# Design review: a minibinder against Calpastatin

Target, Calpastatin: MSEQDPFDLNRFINTQNQVFDRVLAELKNGRKRSHWMWYTFPQLDGLAQSTTSKYYAIKSPEEAIAYLNHPVLGARILECANTIVAIEGKTVSEIFGYPDDLKLKSSMTLFSEVSAEPIFIRVLDRYFHGDRDDRTLQLLKKLKNTK

Starting binder: NPFGDSPRAVRVRAALGARIRVLERRLRALQRRYARLGGRDRAVNRAIERVSDVLDELFPLKYSPDLDQILDAADQ

The two are predicted to dock like this:
Amino acid sequence: MSEQDPFDLNRFINTQNQVFDRVLAELKNGRKRSHWMWYTFPQLDGLAQSTTSKYYAIKSPEEAIAYLNHPVLGARILECANTIVAIEGKTVSEIFGYPDDLKLKSSMTLFSEVSAEPIFIRVLDRYFHGDRDDRTLQLLKKLKNTK
Amino acid sequence: NPFGDSPRAVRVRAALGARIRVLERRLRALQRRYARLGGRDRAVNRAIERVSDVLDELFPLKYSPDLDQILDAADQ
Repeated sequence: MSEQDPFDLNRFINTQNQVFDRVLAELKNGRKRSHWMWYTFPQLDGLAQSTTSKYYAIKSPEEAIAYLNHPVLGARILECANTIVAIEGKTVSEIFGYPDDLKLKSSMTLFSEVSAEPIFIRVLDRYFHGDRDDRTLQLLKKLKNTK
Repeated sequence: NPFGDSPRAVRVRAALGARIRVLERRLRALQRRYARLGGRDRAVNRAIERVSDVLDELFPLKYSPDLDQILDAADQ
């Protein structure tokens, strides 16, 4: 990879560019209907074991920060989170369905831990009673302690 | 031919689409059962997770701009 993409964030761009309009349309309609969770709301590595989940897993807090600072990826996840928090009259299970509702919790926990942006916490407050994903927090603590 | 696919990639992408549609119908039916049962049927939950994992694997291939490259590498 080039010096300009040390975390290979293009893996997210390459897939998202094909489907992002669909992602937003489904979220605006309050119902996820297709398969874009792993690369649209990425999770920290160590939570899921499939080949696809490992490919899109965020490997470090530094990668999560770089994701948010990316002019396309950062803008997209903020737009998705703002869209989700604006949905009225639906539970997160009704919007995402099992197990994608739990993936959302894990993703929002990750980004809330590396960003001052209030929107990630607002998603957790609105849909998860302010609860964090404990496994994500434990994995992040381990990564920070080994540095 | 929005991806510029070879004839082989056209056929593979169409097959991925058909397989995805079958699995999506199964997933939606399982998710309705999950909601009705309040998430308390472990066999339903495991079935959802297995179908979701397969869909997560297939979906990026269906939309890959590099499908011909992926297929060529698999021949090696």

The structures and effects on binding described here are a prediction model's presumably reasonable estimates, not measurements.

## Helix 2 at target H35 and W38

Trial 1 makes the binder mutation D56->E, and computed binding stays about level. D56 rests against target W38. The longer glutamate reaches along target H35 to W38 and hydrogen-bonds to the backbone of M37 and W38. It also approaches the negative charge of target D100, which may offset the gain. The starting design remains the best so far.

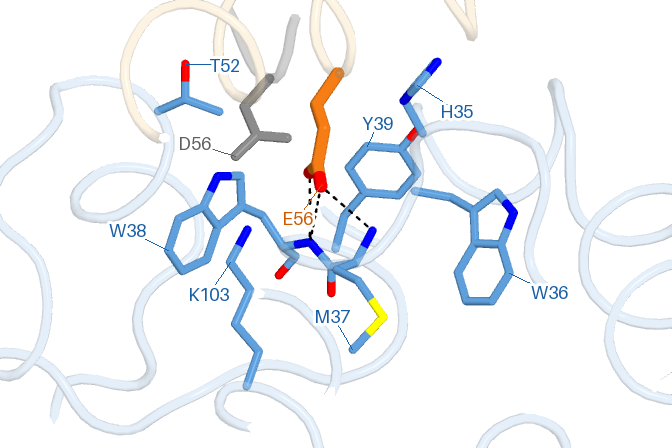
Binder D56->E, with the old side chain gray, the new one orange, and target residues including H35, M37 and W38 blue. Each close-up shows one of several predicted models, with close polar atoms joined by dashes; only those that persist from model to model count as bonds in the text.

Trial 2 tries L55->H, and the modelled interface deteriorates sharply. Leucine lies against target H35, whereas the histidine variant cannot be placed reliably. A polar ring may be a poor substitute for this nonpolar contact, and L55 stays.

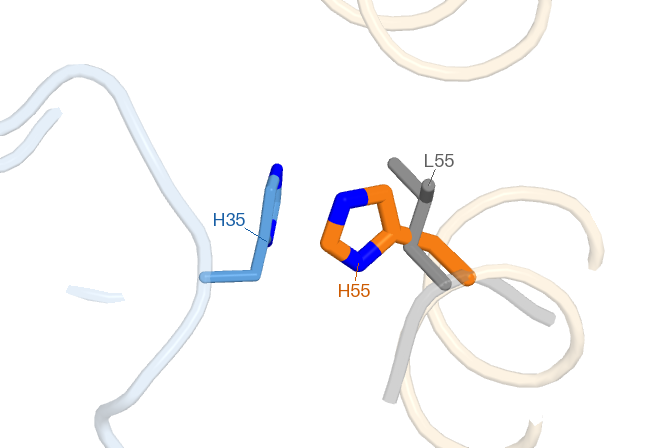
Binder L55->H beside target H35.

## The edge at target Q18, V19 and R22

With Y63->N in trial 3, the prediction hardly moves. Both side chains only graze target Q18, V19 and R22, so there seems to be little to lose in this pose. The mutation is not kept.

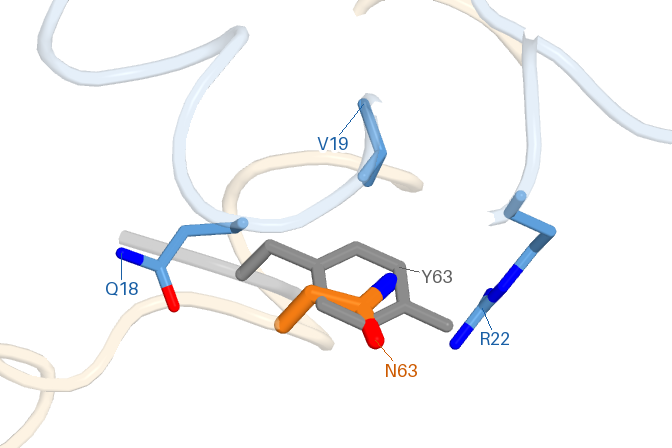
Binder Y63->N near target Q18, V19 and R22.

Trial 4, Y63->F, also comes out about even in the prediction. Phenylalanine settles against target Q18 and V19 more closely than tyrosine does, but binder F59 loses its contact with V19. These changes may cancel, and the starting design stands.

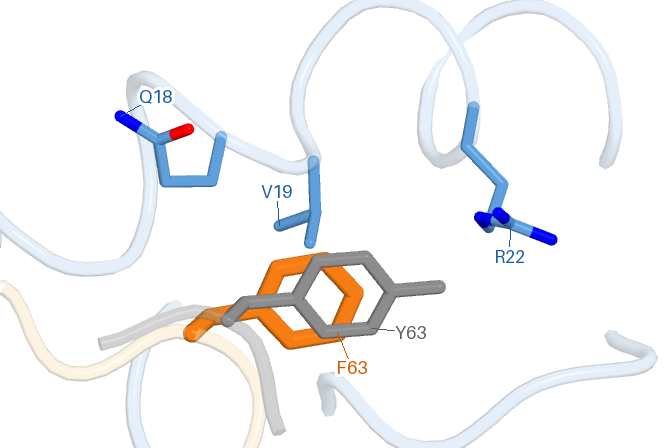
Binder Y63->F with target Q18, V19 and R22.

## The target loops bearing Y98, S50 and H35

Trial 5 combines Q31->L/D53->T, and the design is less likely to bind, by the model. Originally Q31 hydrogen-bonds to the backbone of target Y98 and D53 touches target S50; the variant has no dependable pose. A leucine side chain cannot make that hydrogen bond, but either mutation could be responsible. Both are dropped.

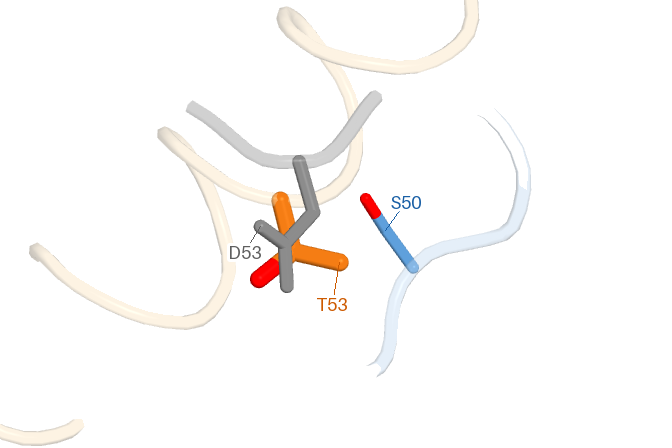
Binder D53->T beside target S50.

In trial 6, I48->E/F59->R sends computed binding far down and is discarded. I48 had covered target Y98 and P99, and F59 had lain against target V19, S34 and H35. The model now finds no convincing arrangement. Burying charges in place of hydrophobic side chains is probably costly, though the share of each mutation is unknown.

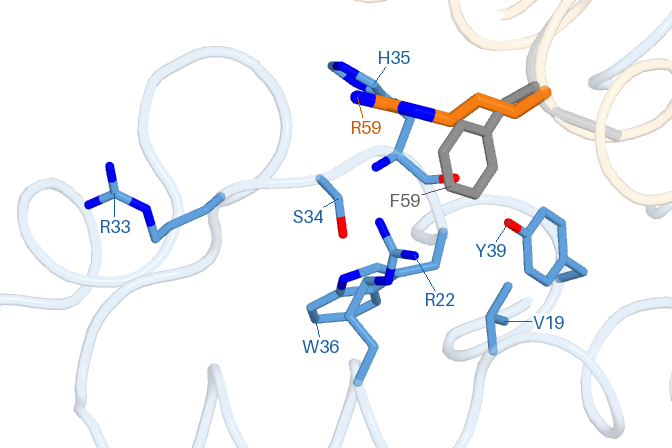
Binder F59->R, overlaid on the earlier pose, amid target residues including V19, R22, S34 and H35.

Trial 7 makes S52->N, and the modelled interface improves. Serine only brushes target P99, and asparagine only brushes H35 and P99, but the pose shifts. Binder F3 meets target Q18, while binder E24 gains target S34 and moves its hydrogen bond from the H35 side chain to its backbone. Binder E49 loses its hydrogen bond to target Y98, and binder F59 leaves target V19. The benefit may come from this repositioning more than from any local contact. N52 is carried forward.

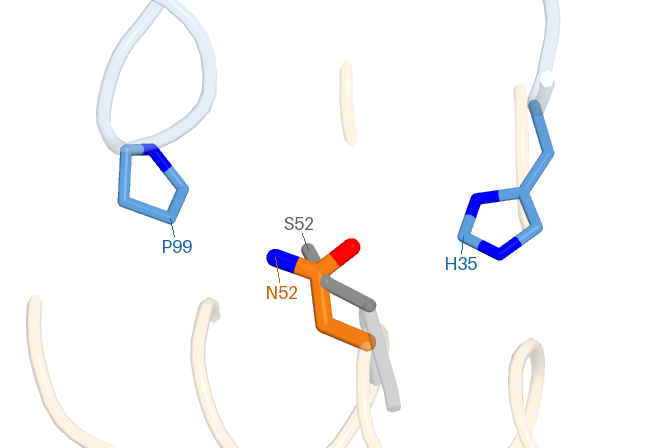
Binder S52->N near target H35 and P99.

## Around target W38, Y39 and K103

Trial 8 adds D56->E/P60->T and comes out ahead in the prediction. In the N52 design, D56 hydrogen-bonds to target H35, W38, S50 and T52. E56 instead lies along target H35 to W38, bonds to the M37 and W38 backbone, and forms a salt bridge with target K103, although D100 is close. P60 had skimmed target T52, and T60 skims target Y39 and Y56.

The pose shifts again, restoring the side-chain hydrogen bonds from binder E24 to target H35 and from binder E49 to target Y98. Since D56->E alone was neutral earlier, the gain may depend on T60, the N52 background or the combination. Both mutations join the best design so far.

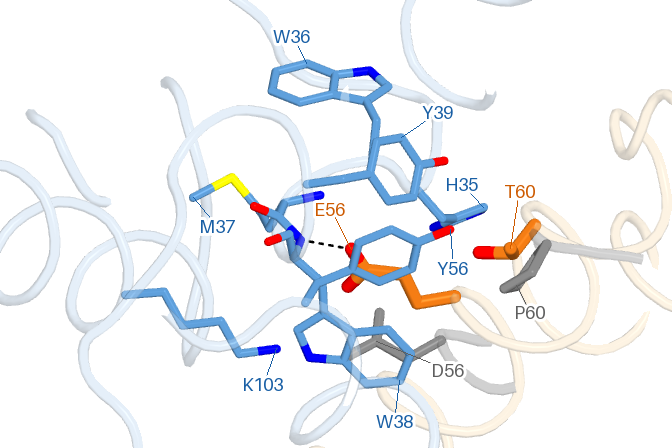
Binder D56->E/P60->T, with the old binder overlaid on the new pose, near target residues including W38, Y39, Y56 and K103.

E56->W, in trial 9, is computed to be strongly unfavorable and is rejected. No reliable pose remains. Tryptophan cannot reproduce the glutamate's salt bridge to target K103 or accept hydrogen bonds from the target backbone, and it may be too bulky for the site.

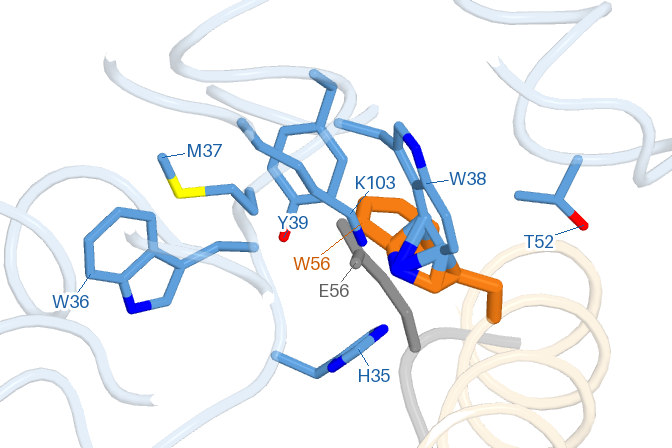
Binder E56->W among target residues including H35, W38 and K103.

Trial 10 tests E56->N, with little change in computed binding. Asparagine still touches target H35 and W38 but gives up the backbone hydrogen bonds and the salt bridge. Those bonds thus appear dispensable, perhaps because removing the charge also relieves repulsion from target D100. E56 is retained.

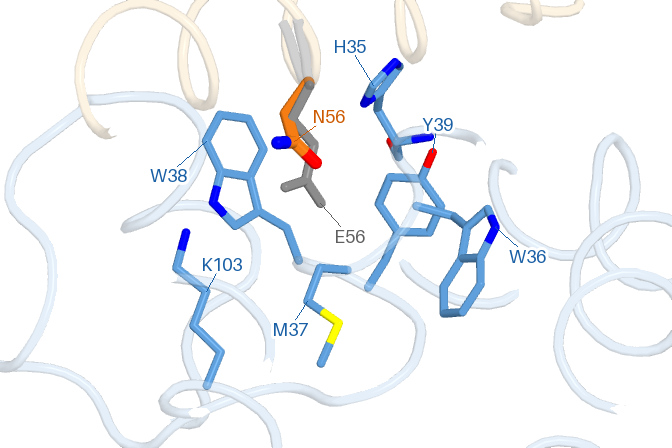
Binder E56->N alongside target H35 to Y39 and K103.

## Helix 1 at target Y98, and the V19 edge

Trial 11 pairs Y34->W/Y63->T and falls far behind in the prediction. Tryptophan keeps the tyrosine's contact with target Y98. Y63, which by now leans on target V19 and hydrogen-bonds to R22, gives way to a threonine that scarcely reaches target T15, Q18 and Y56. The pose moves, and binder N45 and E49 lose interactions with target Y98. Y63 may matter more than it did in the starting pose, but its effect cannot be separated from that of W34. Neither mutation is kept.

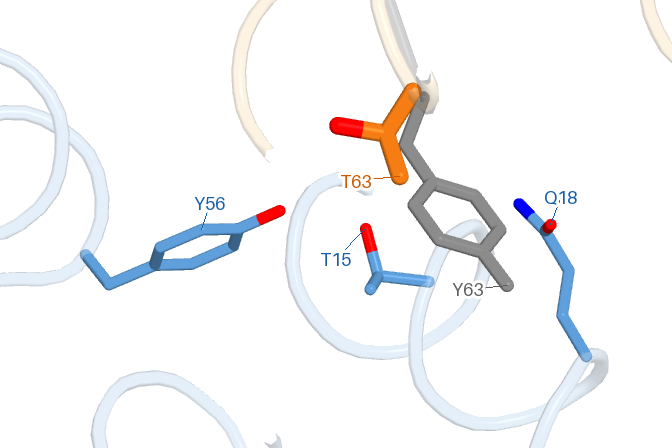
Binder Y63->T, with the old binder overlaid on the new pose, near target T15, Q18 and Y56.

With Y34->R in trial 12, computed binding goes up. Arginine sits against target Y98 as tyrosine did, so the contacts alone do not explain the gain. An attraction between its positive charge and the aromatic ring is one possibility. R34 becomes part of the best design so far.

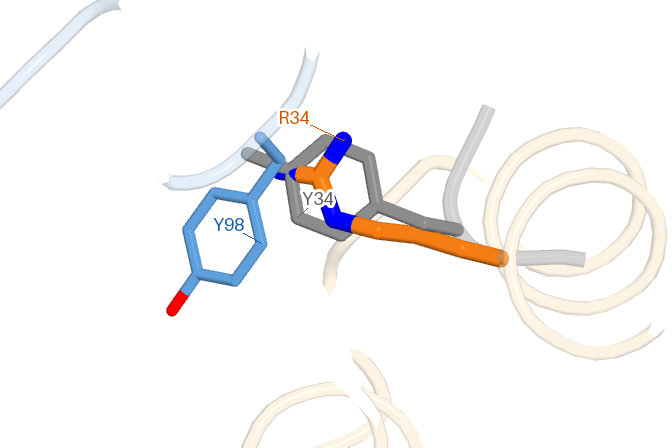
Binder Y34->R beside target Y98.

## The surface around target S34 and H35

Trial 13 makes F59->I, and the design is much less likely to bind, by the model. Phenylalanine at this stage spans target V19, R22, S34, H35 and W36, while isoleucine reaches only H35 and W38. The binder shifts and its E24 loses the hydrogen bond to target H35. Hydrophobicity alone seems insufficient here without the broad, flat ring, and F59 stays.

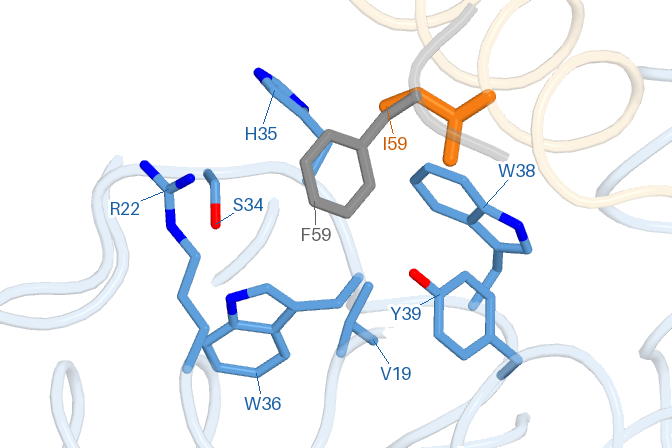
Binder F59->I amid target residues including V19, R22, H35 and W38.

In trial 14, R34->F/F59->L makes the modelled interface deteriorate greatly. F34 still meets target Y98, but L59 keeps only target H35. As the pose shifts, binder E49 comes away from target Y98. The result fits a need for the ring at binder position 59, although F34 may contribute too. The pair is set aside.

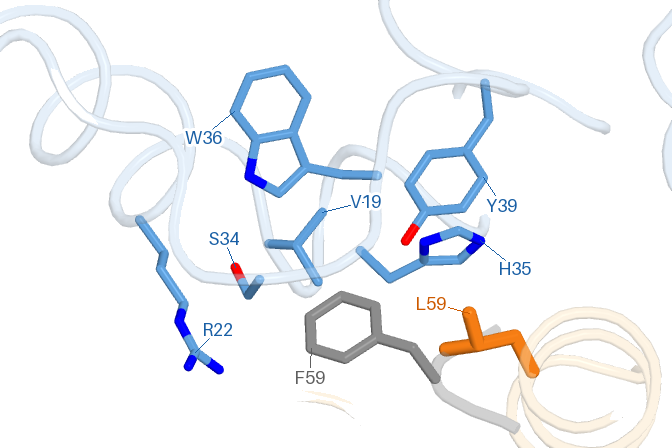
Binder F59->L with target residues including V19, S34, H35 and W36.

Trial 15 introduces E24->F, and computed binding drops steeply. Glutamate both touches target H35 and hydrogen-bonds to it; with phenylalanine, the binder's placement becomes uncertain. This histidine probably needs a polar partner at binder position 24, so E24 remains.

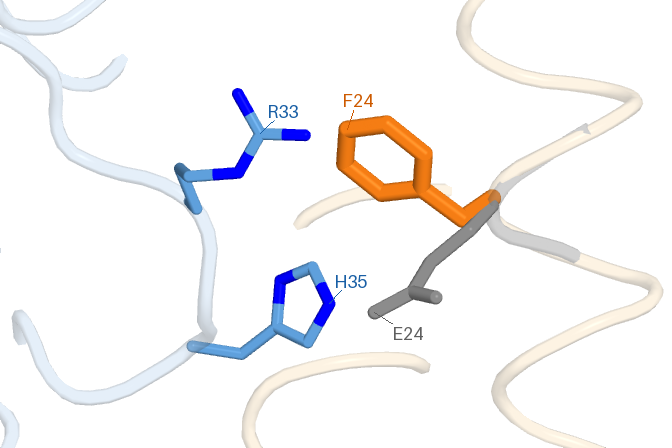
Binder E24->F, overlaid on the earlier pose, near target R33 and H35.

## Helix 2 from target K103 to R22

Trial 16, E56->D/Y63->P, is computed to be highly unfavorable and is not adopted. Aspartate keeps the salt bridge to target K103 and hydrogen-bonds to H35 and W38. Proline gives up target V19 and R22 for a glancing contact with T51. The pose shifts, separating binder F3 from target Q18 and binder E24 from target H35. Because aspartate was tolerated earlier and proline can disrupt a helix, P63 is the likelier cause, though it is not tested alone.

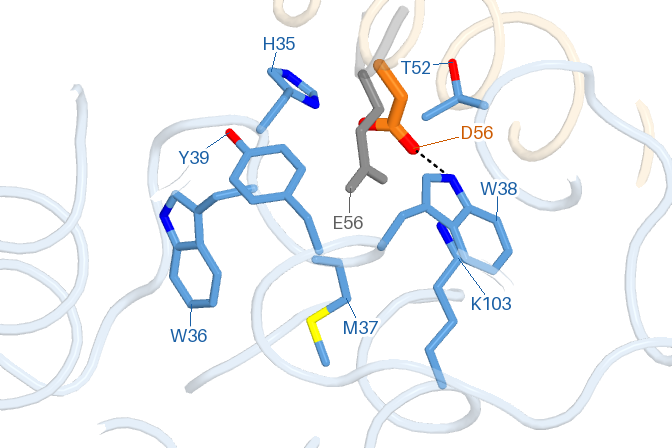
Binder E56->D among target residues including H35, W38 and K103.

Trial 17 tries D53->W and comes out behind in the prediction. Both side chains contact target W38, but tryptophan forfeits the salt bridge to target K103. A new hydrogen bond from binder N52 to that lysine apparently does not compensate, and D53 is kept.

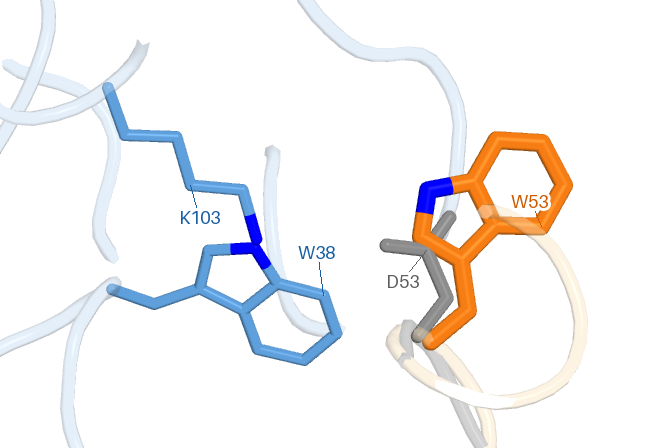
Binder D53->W beside target W38 and K103.

## The whole interface

The best design overall is that of trial 12, carrying Y34->R/S52->N/D56->E/P60->T. It comes out far ahead of the start in the prediction, and its interface is modelled with confidence.

Final binder: NPFGDSPRAVRVRAALGARIRVLERRLRALQRRRARLGGRDRAVNRAIERVNDVLEELFTLKYSPDLDQILDAADQ

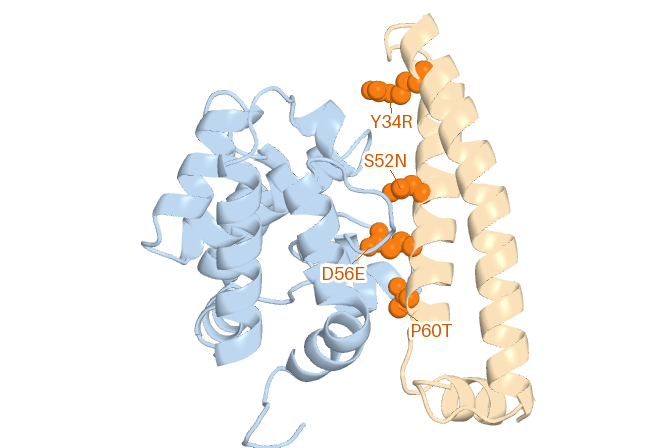
The final complex, with the target pale blue, the binder pale orange, and the side chains that differ from the start as orange spheres.

The predictions favor a binder that surrounds target H35 with mixed chemistry: a hydrogen-bonding partner at position 24, a nonpolar side chain at 55, and an aromatic ring at 59 that also reaches target V19, R22 and W36. At target Y98 and P99, they favor arginine over tyrosine at binder position 34, alongside packing from binder N45, I48 and N52 and hydrogen bonds from Q31 and E49. Of those supporting residues, only N52 has a separately demonstrated computed benefit.

Near target W38 and K103, the model prefers aspartate to tryptophan at binder position 53, and a modest polar side chain at 56, where glutamate and asparagine fare similarly. Binder T60 finishes against target Y39 and Y56, and binder Y63 against target V19 and R22, though their individual worth in this pose is uncertain.

The predictions argue against tryptophan at binder positions 53 or 56, phenylalanine at 24, histidine at 55, and an aliphatic replacement for F59. On the weaker evidence of paired mutations, they also discourage charges at 48 and 59 and proline at 63.